User: How does a nanobody grip a helical surface where long, charged side chains sit beside small alanines and exposed backbone? The target is a bacterial DUF5615 domain-containing protein.

Target: MRILTNENIPTAAVEALRSAGHDVVAVGAVARGSSDKMVLQLAVQENRLLLTFDKDFGELAFGDLHATAGVILLRISARSPSAVADMVVRAIARRDDWGGHFSVIDDTQTRMTALPKRG

Starting nanobody: QVQLVESGGGLVQAGGSLRLSCAASRSGPTFLIMGWYRQAPGKQRELVADILNTGNPAYADSVKGRFTIARDNAKNTAYLQMNSLKPEDTAVYYCNAQYKLRPGLDLWGQGTQVTVSS

Backbone model:
């Protein structure tokens, strides 16, 4: 899967996703300090699933930018790099319908909301 | 073409132990993730445990400390050691596996009955 990780995603999670076979670009490596809007624009332009801890992407994704590749918001309590890495690899492996959705992953469940399809 | 071949279920008294096994029916790429789900009558199928190809396990809260999952990557085989079994562990246990780059395309075993009598 093609993935863009936002700045606060641990390096261990980026590496674990790559080892699982995903094509991952990390904002911290290529566009450090970019605004949330610029990060979402990059994800849309590159057709990448955006992975983030930042809830503000919810308002952006449902607004003008129509993140058609999808957005995953992590709302998990465990924050160690290895715990995040393990959880993200498992969660992404369990589904293939991330595209076109704003998805929230917390400690107990995944909730998915369809995004507008206007592009 | 690849099937998951399960073994190790049965009837056991409460407090007892069982070990489940799950193996790929033929050689092939190492699975990214292997694990077990279980389903009791009238209930939804639930995750019991899984294990990444790196050896990192995860467990449902209801089985932590009692069950241990392990795998042998060379054989594409997983094992579930179930200790201190309780009647509420009674269910059909289904092995599950997924290759890299195949998200959502799971392989499932035929299911193995585990019955724990009080």
């Amino acid at each position: 899967m093609r993935i863009l990780t936002n700045e606060n995603i641990p390096t261990a999670a980026v590496e674990a996703l790559r080892s699982a076979g995903h094509d991952v670009v990390a904002v911290g490596a290529v566009a450090r300090g970019s605004s949330d809007k610029m990060v979402l624009q990059l994800a849309v332009q590159e057709n990448r699933l955006l992975l983030t801890f930042d809830k503000d992407f919810g308002e952006l994704a449902f607004g003008d930018l129509h993140a058609t590749a999808g957005v995953i918001l992590l709302r998990i309590s465990a924050r160690s790099p290895s715990a995040v890495a393990d959880m993200v690899v498992r969660a992404i492996a369990r589904r293939d319908d991330w595209g076109g959705h704003f998805s929230v992953i917390d400690d107990t469940q995944t909730r998915m909301t369809a995004l507008p399809k206007r592009g | 073409q690849v099937q998951l071949v399960e073994s190790g279920g049965g009837l056991v008294q409460a407090g007892g132990s069982l070990r489940l096994s799950c193996a790929a029916s033929r050689s092939g790429p190492t699975f990214l993730i292997m694990g077990w789900y279980r389903q009791a009558p009238g209930k939804q199928r639930e995750l019991v445990a899984d294990i990444l190809n790196t050896g990192n396990p995860a467990y449902a809260d209801s089985v932590k400390g009692r069950f241990t999952i392990a795998r042998d990557n060379a054989k594409n085989t997983a094992y579930l050691q179930m200790n201190s079994l309780k009647p509420e562990d009674t269910a059909v246990y289904y092995c599950n596996a997924q290759y890299k780059l195949r998200p959502g395309l799971d392989l499932w075993g035929q299911g193995t009955q585990v019955t724990v009598s009080s």

Reply: It has to pair charges while fitting against the nonpolar parts. Initially, binder D50 in CDR2 forms salt bridges with target R90 and R94, while CDR3 reaches target S19, A20, G21 and A93. Numbering is sequential along each chain, not an antibody scheme. All structures and outcomes here are computed, not measured. Each trial makes one swap in the template, the best design so far.

User: Should I expect Q98->V in CDR3 to boost binding?

Reply: Yes, a boost is predicted. Glutamine rests against target A93 and hydrogen-bonds to its backbone, whereas valine only grazes A93 and R94. The lost contacts don't explain the gain, but V98 joins the template.

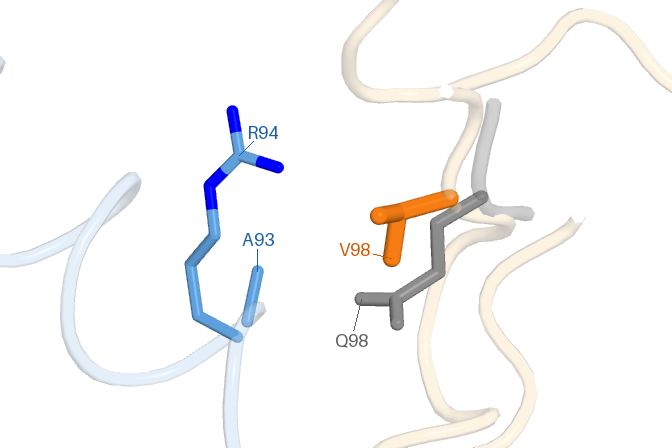
Q98->V beside target A93 and R94, with the old side chain gray, the new one orange and target residues blue. The close-ups each come from a single predicted structure, whose polar contacts are dashed; the description keeps to bonds found in a majority of the models.

User: How does G104->R in CDR3 compare with the template?

Reply: It probably underperforms. Glycine skims target R95 and D96; arginine lies against R94, R95 and D96 and hydrogen-bonds to the backbone of A93 and R94. Binder R102 also reaches target M1. However, binder K100 loses its hydrogen bond to target S19, and binder L101 leaves target G21, suggesting a costly shift of the loop.

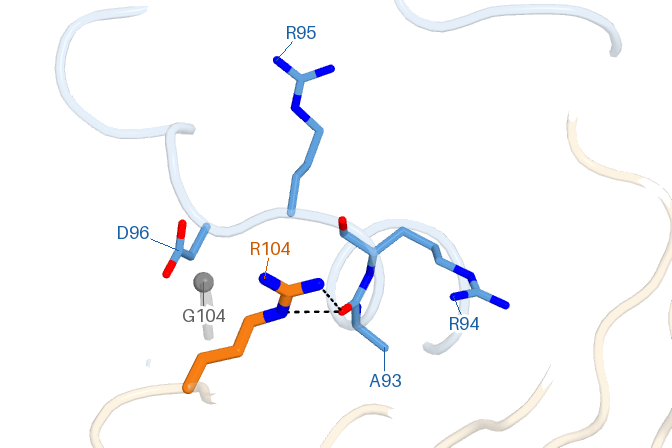
G104->R near target A93, R94, R95 and D96, with the old binder laid onto the new pose.

User: Does I33->P in CDR1 make a tighter or looser binder?

Reply: Much looser, by prediction. Isoleucine nestles against target R90 and R94, while the proline variant cannot be placed reliably. Proline may both remove that support and distort the backbone.

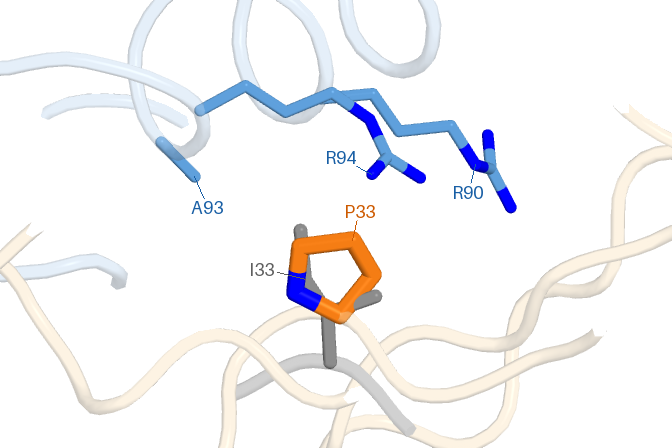
I33->P near target R90, A93 and R94.

User: Would N56->S in CDR2 be a stronger or weaker candidate?

Reply: Stronger, the predictions suggest. Serine gives up asparagine's packing against target D86 but keeps the hydrogen bond to it, along with the backbone hydrogen bond to target R90. A compact hydroxyl may serve that acid with less crowding. S56 is carried forward.

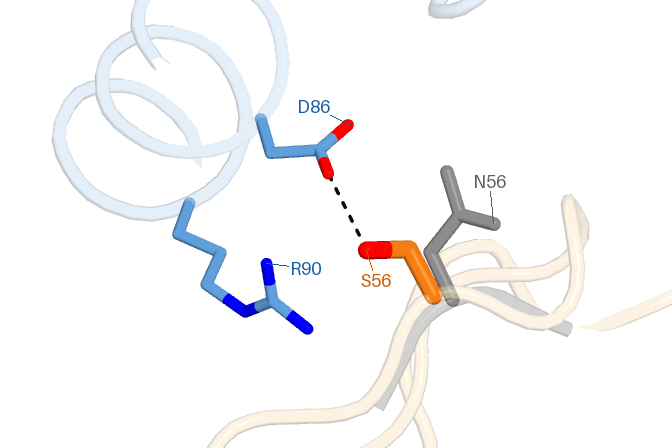
N56->S beside target D86 and R90.

User: Would L52->G in CDR2 loosen the hold?

Reply: Yes, a severe loosening is predicted. Leucine sits against target D86 and R90, and with glycine no dependable pose emerges. Removing the side chain presumably leaves a gap.

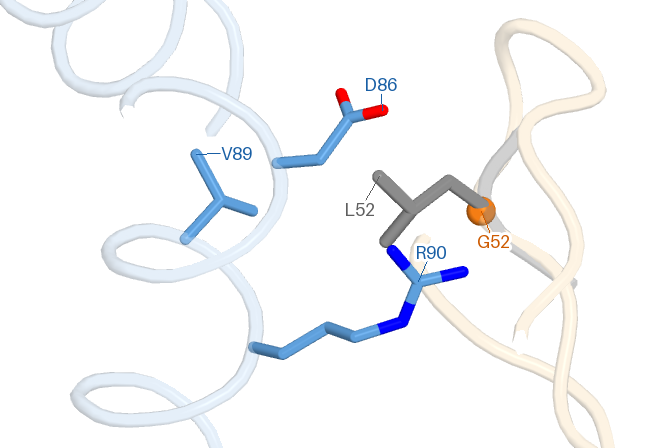
L52->G near target D86, V89 and R90, with the variant laid onto the earlier pose.

User: Should D50->L in CDR2 improve binding?

Reply: No, expect a steep decline. Aspartate lies against target R90 and forms salt bridges with R90 and R94. With leucine, the nanobody is modelled in a different pose, where this residue just brushes target S34 and M38. The negative charge seems to anchor the original arrangement.

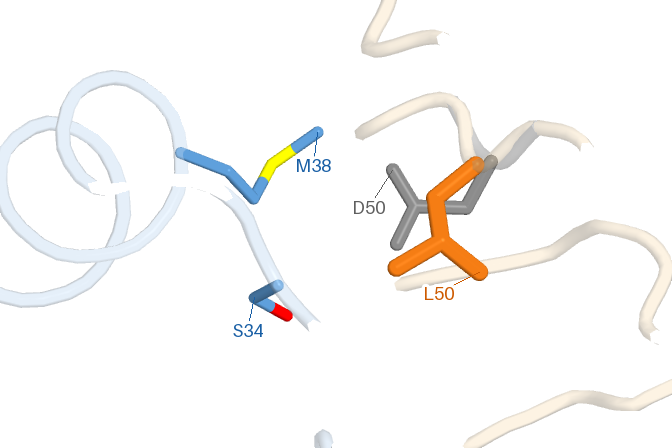
D50->L near target S34 and M38, with the old binder laid onto the new pose.

User: Evaluate L52->M against the template.

Reply: It probably falls far short. Methionine keeps leucine's contacts with target D86 and R90 and adds V89, but binder I33 loses contact with target R94. The longer chain may disturb the neighboring fit, though the contacts hardly explain so large a drop.

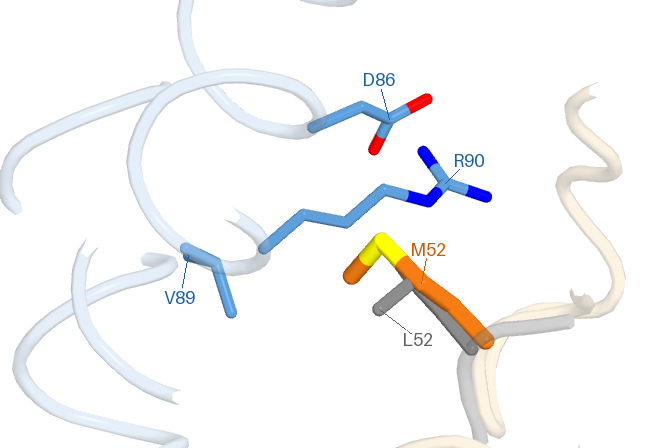
L52->M beside target D86, V89 and R90.

User: Is the CDR2 variant P57->L tighter or looser?

Reply: Looser, as modelled. Both residues only skim target R90, and binder S56 even gains a hydrogen bond to it. The contacts leave the decline unexplained; proline's rigidity may help shape the loop.

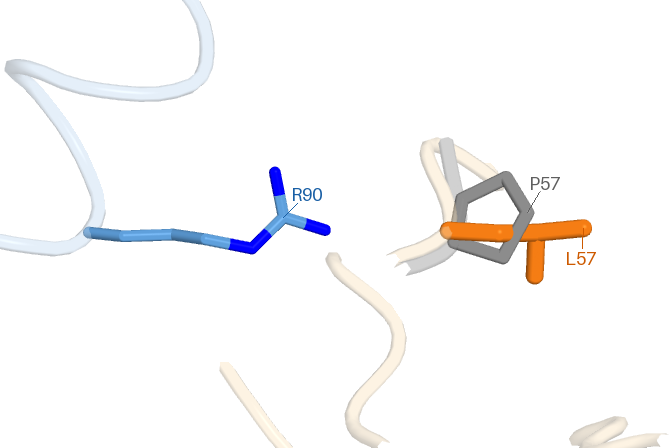
P57->L near target R90.

User: Would D50->Y make a stronger or weaker candidate?

Reply: Much weaker, on prediction, with no trustworthy pose. Tyrosine can form hydrogen bonds but, like leucine, lacks aspartate's charge for pairing with target R90 and R94. Its bulk may add to the problem.

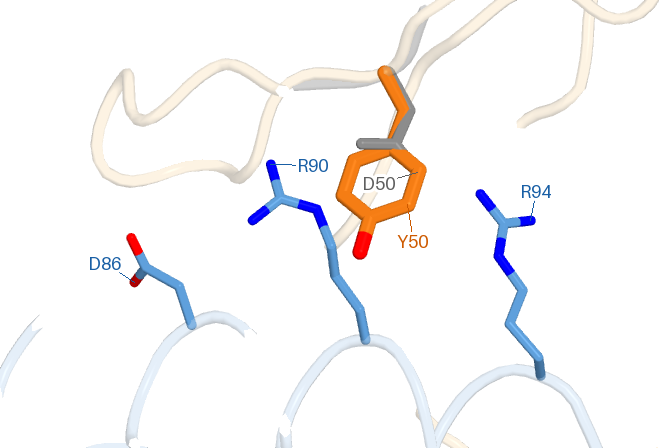
D50->Y near target D86, R90 and R94, with the variant laid onto the earlier pose.

User: Would you expect K100->L in CDR3 to loosen the hold?

Reply: Yes, it is predicted to loosen. Leucine retains contact with target A20 but cannot make lysine's hydrogen bond to the backbone of target S19. Binder D106 also loses the salt bridge it has with target R94 in the template. These losses apparently outweigh a hydrogen bond gained from binder Y37 to R94 and closer contact between binder V98 and target A93.

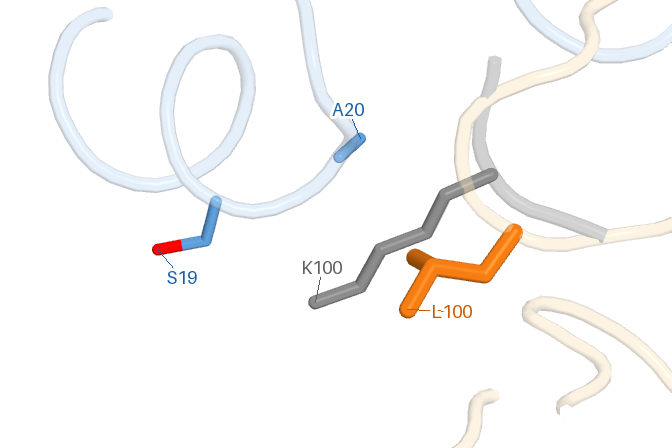
K100->L beside target S19 and A20.

User: Should I expect a boost from L52->K?

Reply: No, expect a sharp decline. Leucine's fit against target D86 and R90 gives way to an uncertain pose. Lysine could in principle pair with D86, but it is long and flexible and would bring positive charge close to R90.

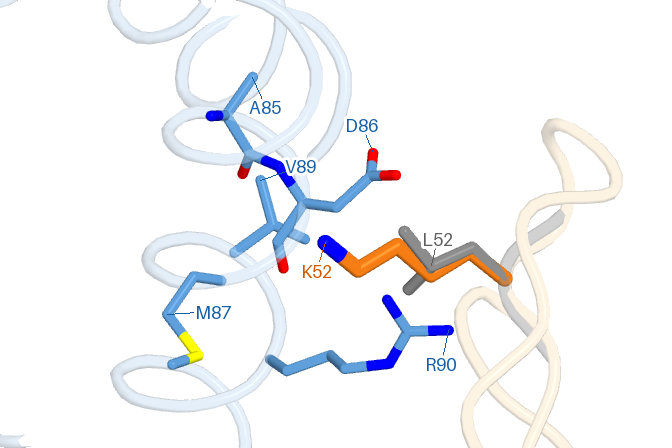
L52->K near target D86, V89 and R90, with the variant laid onto the earlier pose.

User: How does L52->F measure up?

Reply: It probably trails the template badly, and no convincing complex is predicted. The ring may be too broad for leucine's place against target D86 and R90. Taken with glycine, methionine and lysine, this suggests that shape matters here beyond hydrophobicity.

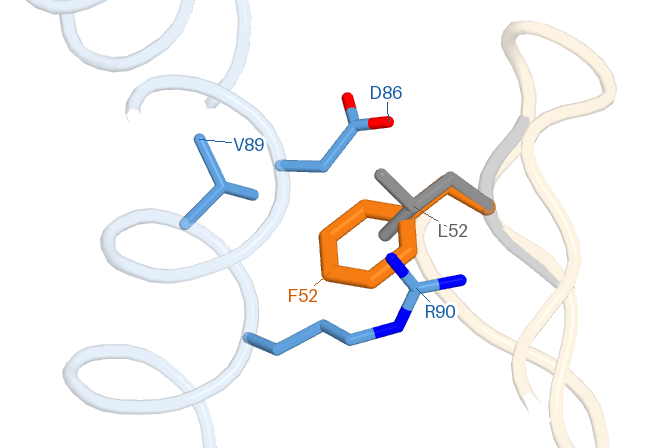
L52->F near target D86, V89 and R90, with the variant laid onto the earlier pose.

User: Tighter or looser with I33->L?

Reply: Looser, by prediction. Isoleucine fits closely against target R90 and R94, whereas leucine merely grazes them and A93. The salt bridge from binder D106 to R94 also disappears. The two residues are isomers, so the position of the branch appears to matter.

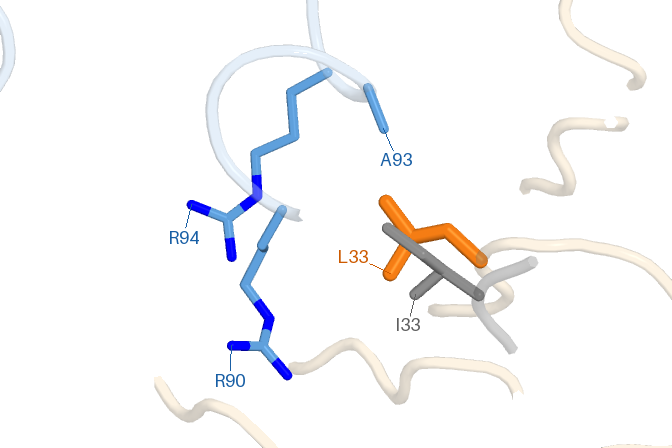
I33->L beside target R90, A93 and R94.

User: Is I33->V a stronger or weaker candidate?

Reply: It is predicted to be far weaker. Valine branches like isoleucine but is a carbon shorter. It loses target R90 and R94 and only brushes A93, so reach seems necessary too.

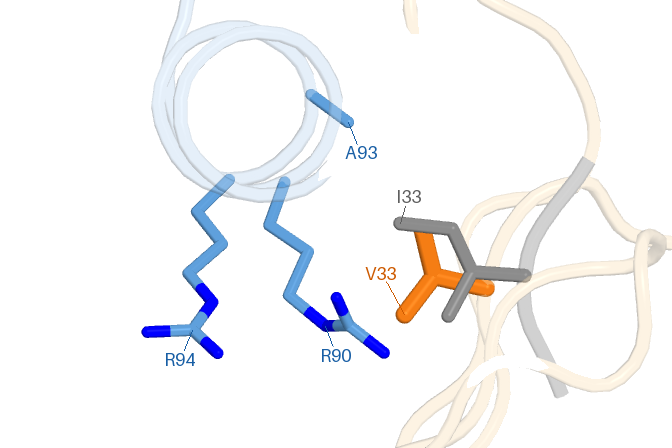
I33->V near target R90, A93 and R94.

User: Would I51->L in CDR2 weaken the hold?

Reply: No, the predicted hold is about the same. Either residue makes only glancing contact with target R90, which may be why the change matters little. The template keeps I51.

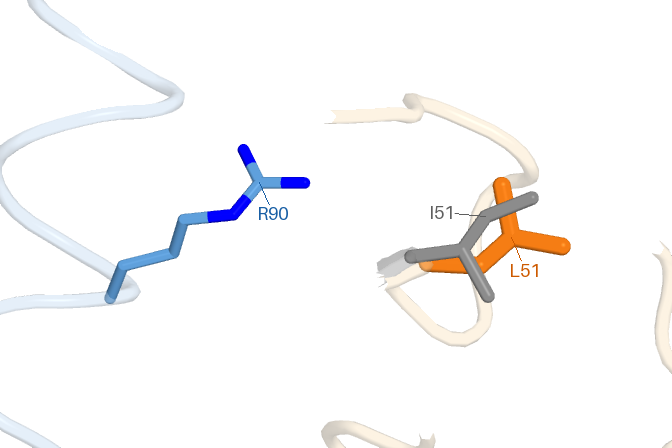
I51->L near target R90.

User: Should I33->W boost binding?

Reply: No, a large decline is likely, and the pose becomes unreliable. Tryptophan can stack against arginine, but it is probably too big for the space isoleucine fills beside target R90 and R94.

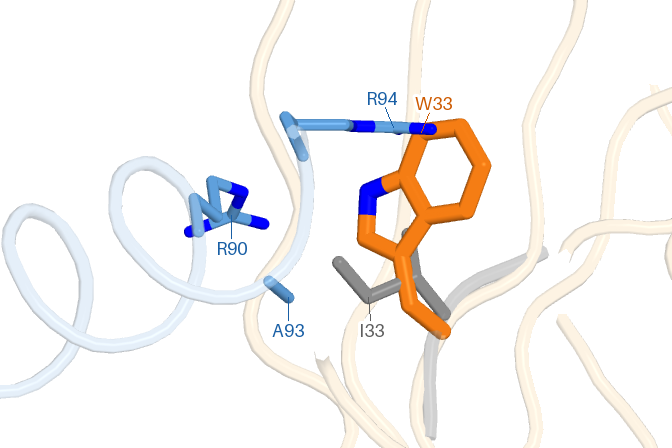
I33->W near target R90, A93 and R94, with the variant laid onto the earlier pose.

User: Evaluate L101->N in CDR3.

Reply: It probably outperforms the template. Both residues rest against target G21, so the contacts don't account for the gain. A polar side chain may better suit this loop edge. N101 enters the template.

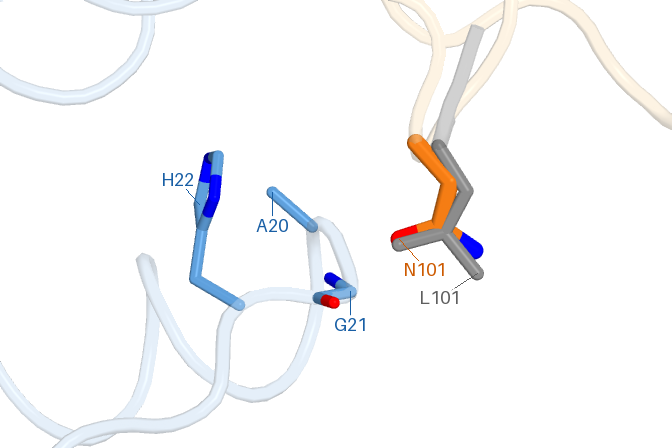
L101->N beside target A20, G21 and H22.

User: Which design comes out best overall?

Reply: The one combining Q98->V, N56->S and L101->N. It is predicted to be far better than the start, with moderate confidence in its interface.

Final nanobody: QVQLVESGGGLVQAGGSLRLSCAASRSGPTFLIMGWYRQAPGKQRELVADILNTGSPAYADSVKGRFTIARDNAKNTAYLQMNSLKPEDTAVYYCNAVYKNRPGLDLWGQGTQVTVSS

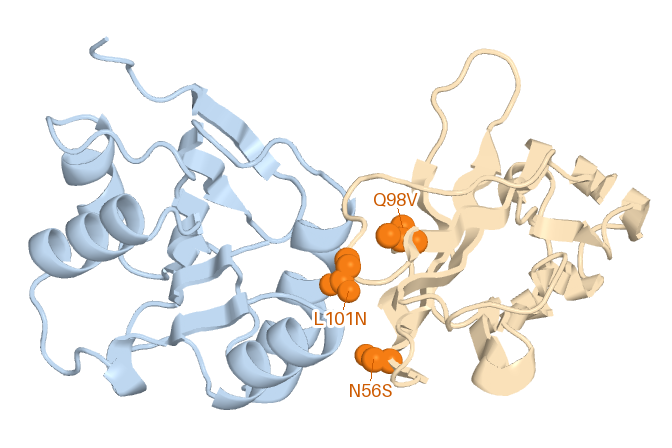
The final complex, with the target pale blue, the binder pale orange and side chains that differ from the start as orange spheres.

User: What does this target want from a binder?

Reply: The predictions favor a close fit around target R90 and R94. That means an acid at binder position 50 to pair with both, isoleucine at 33 against both, and leucine at 52 against target D86 and R90. Binder D106 also pairs with R94, and a small hydroxyl at 56 suits D86.

In the binder's CDR3, they favor lysine at 100 for the target's S19 backbone, valine over glutamine at 98, asparagine over leucine at 101, and glycine over arginine at 104. In CDR2, proline is preferred to leucine at 57, while 51 accepts isoleucine or leucine.

They argue against removing the charge at 50, changing size or branching at 33 and 52, and adding local contacts at the expense of those nearby.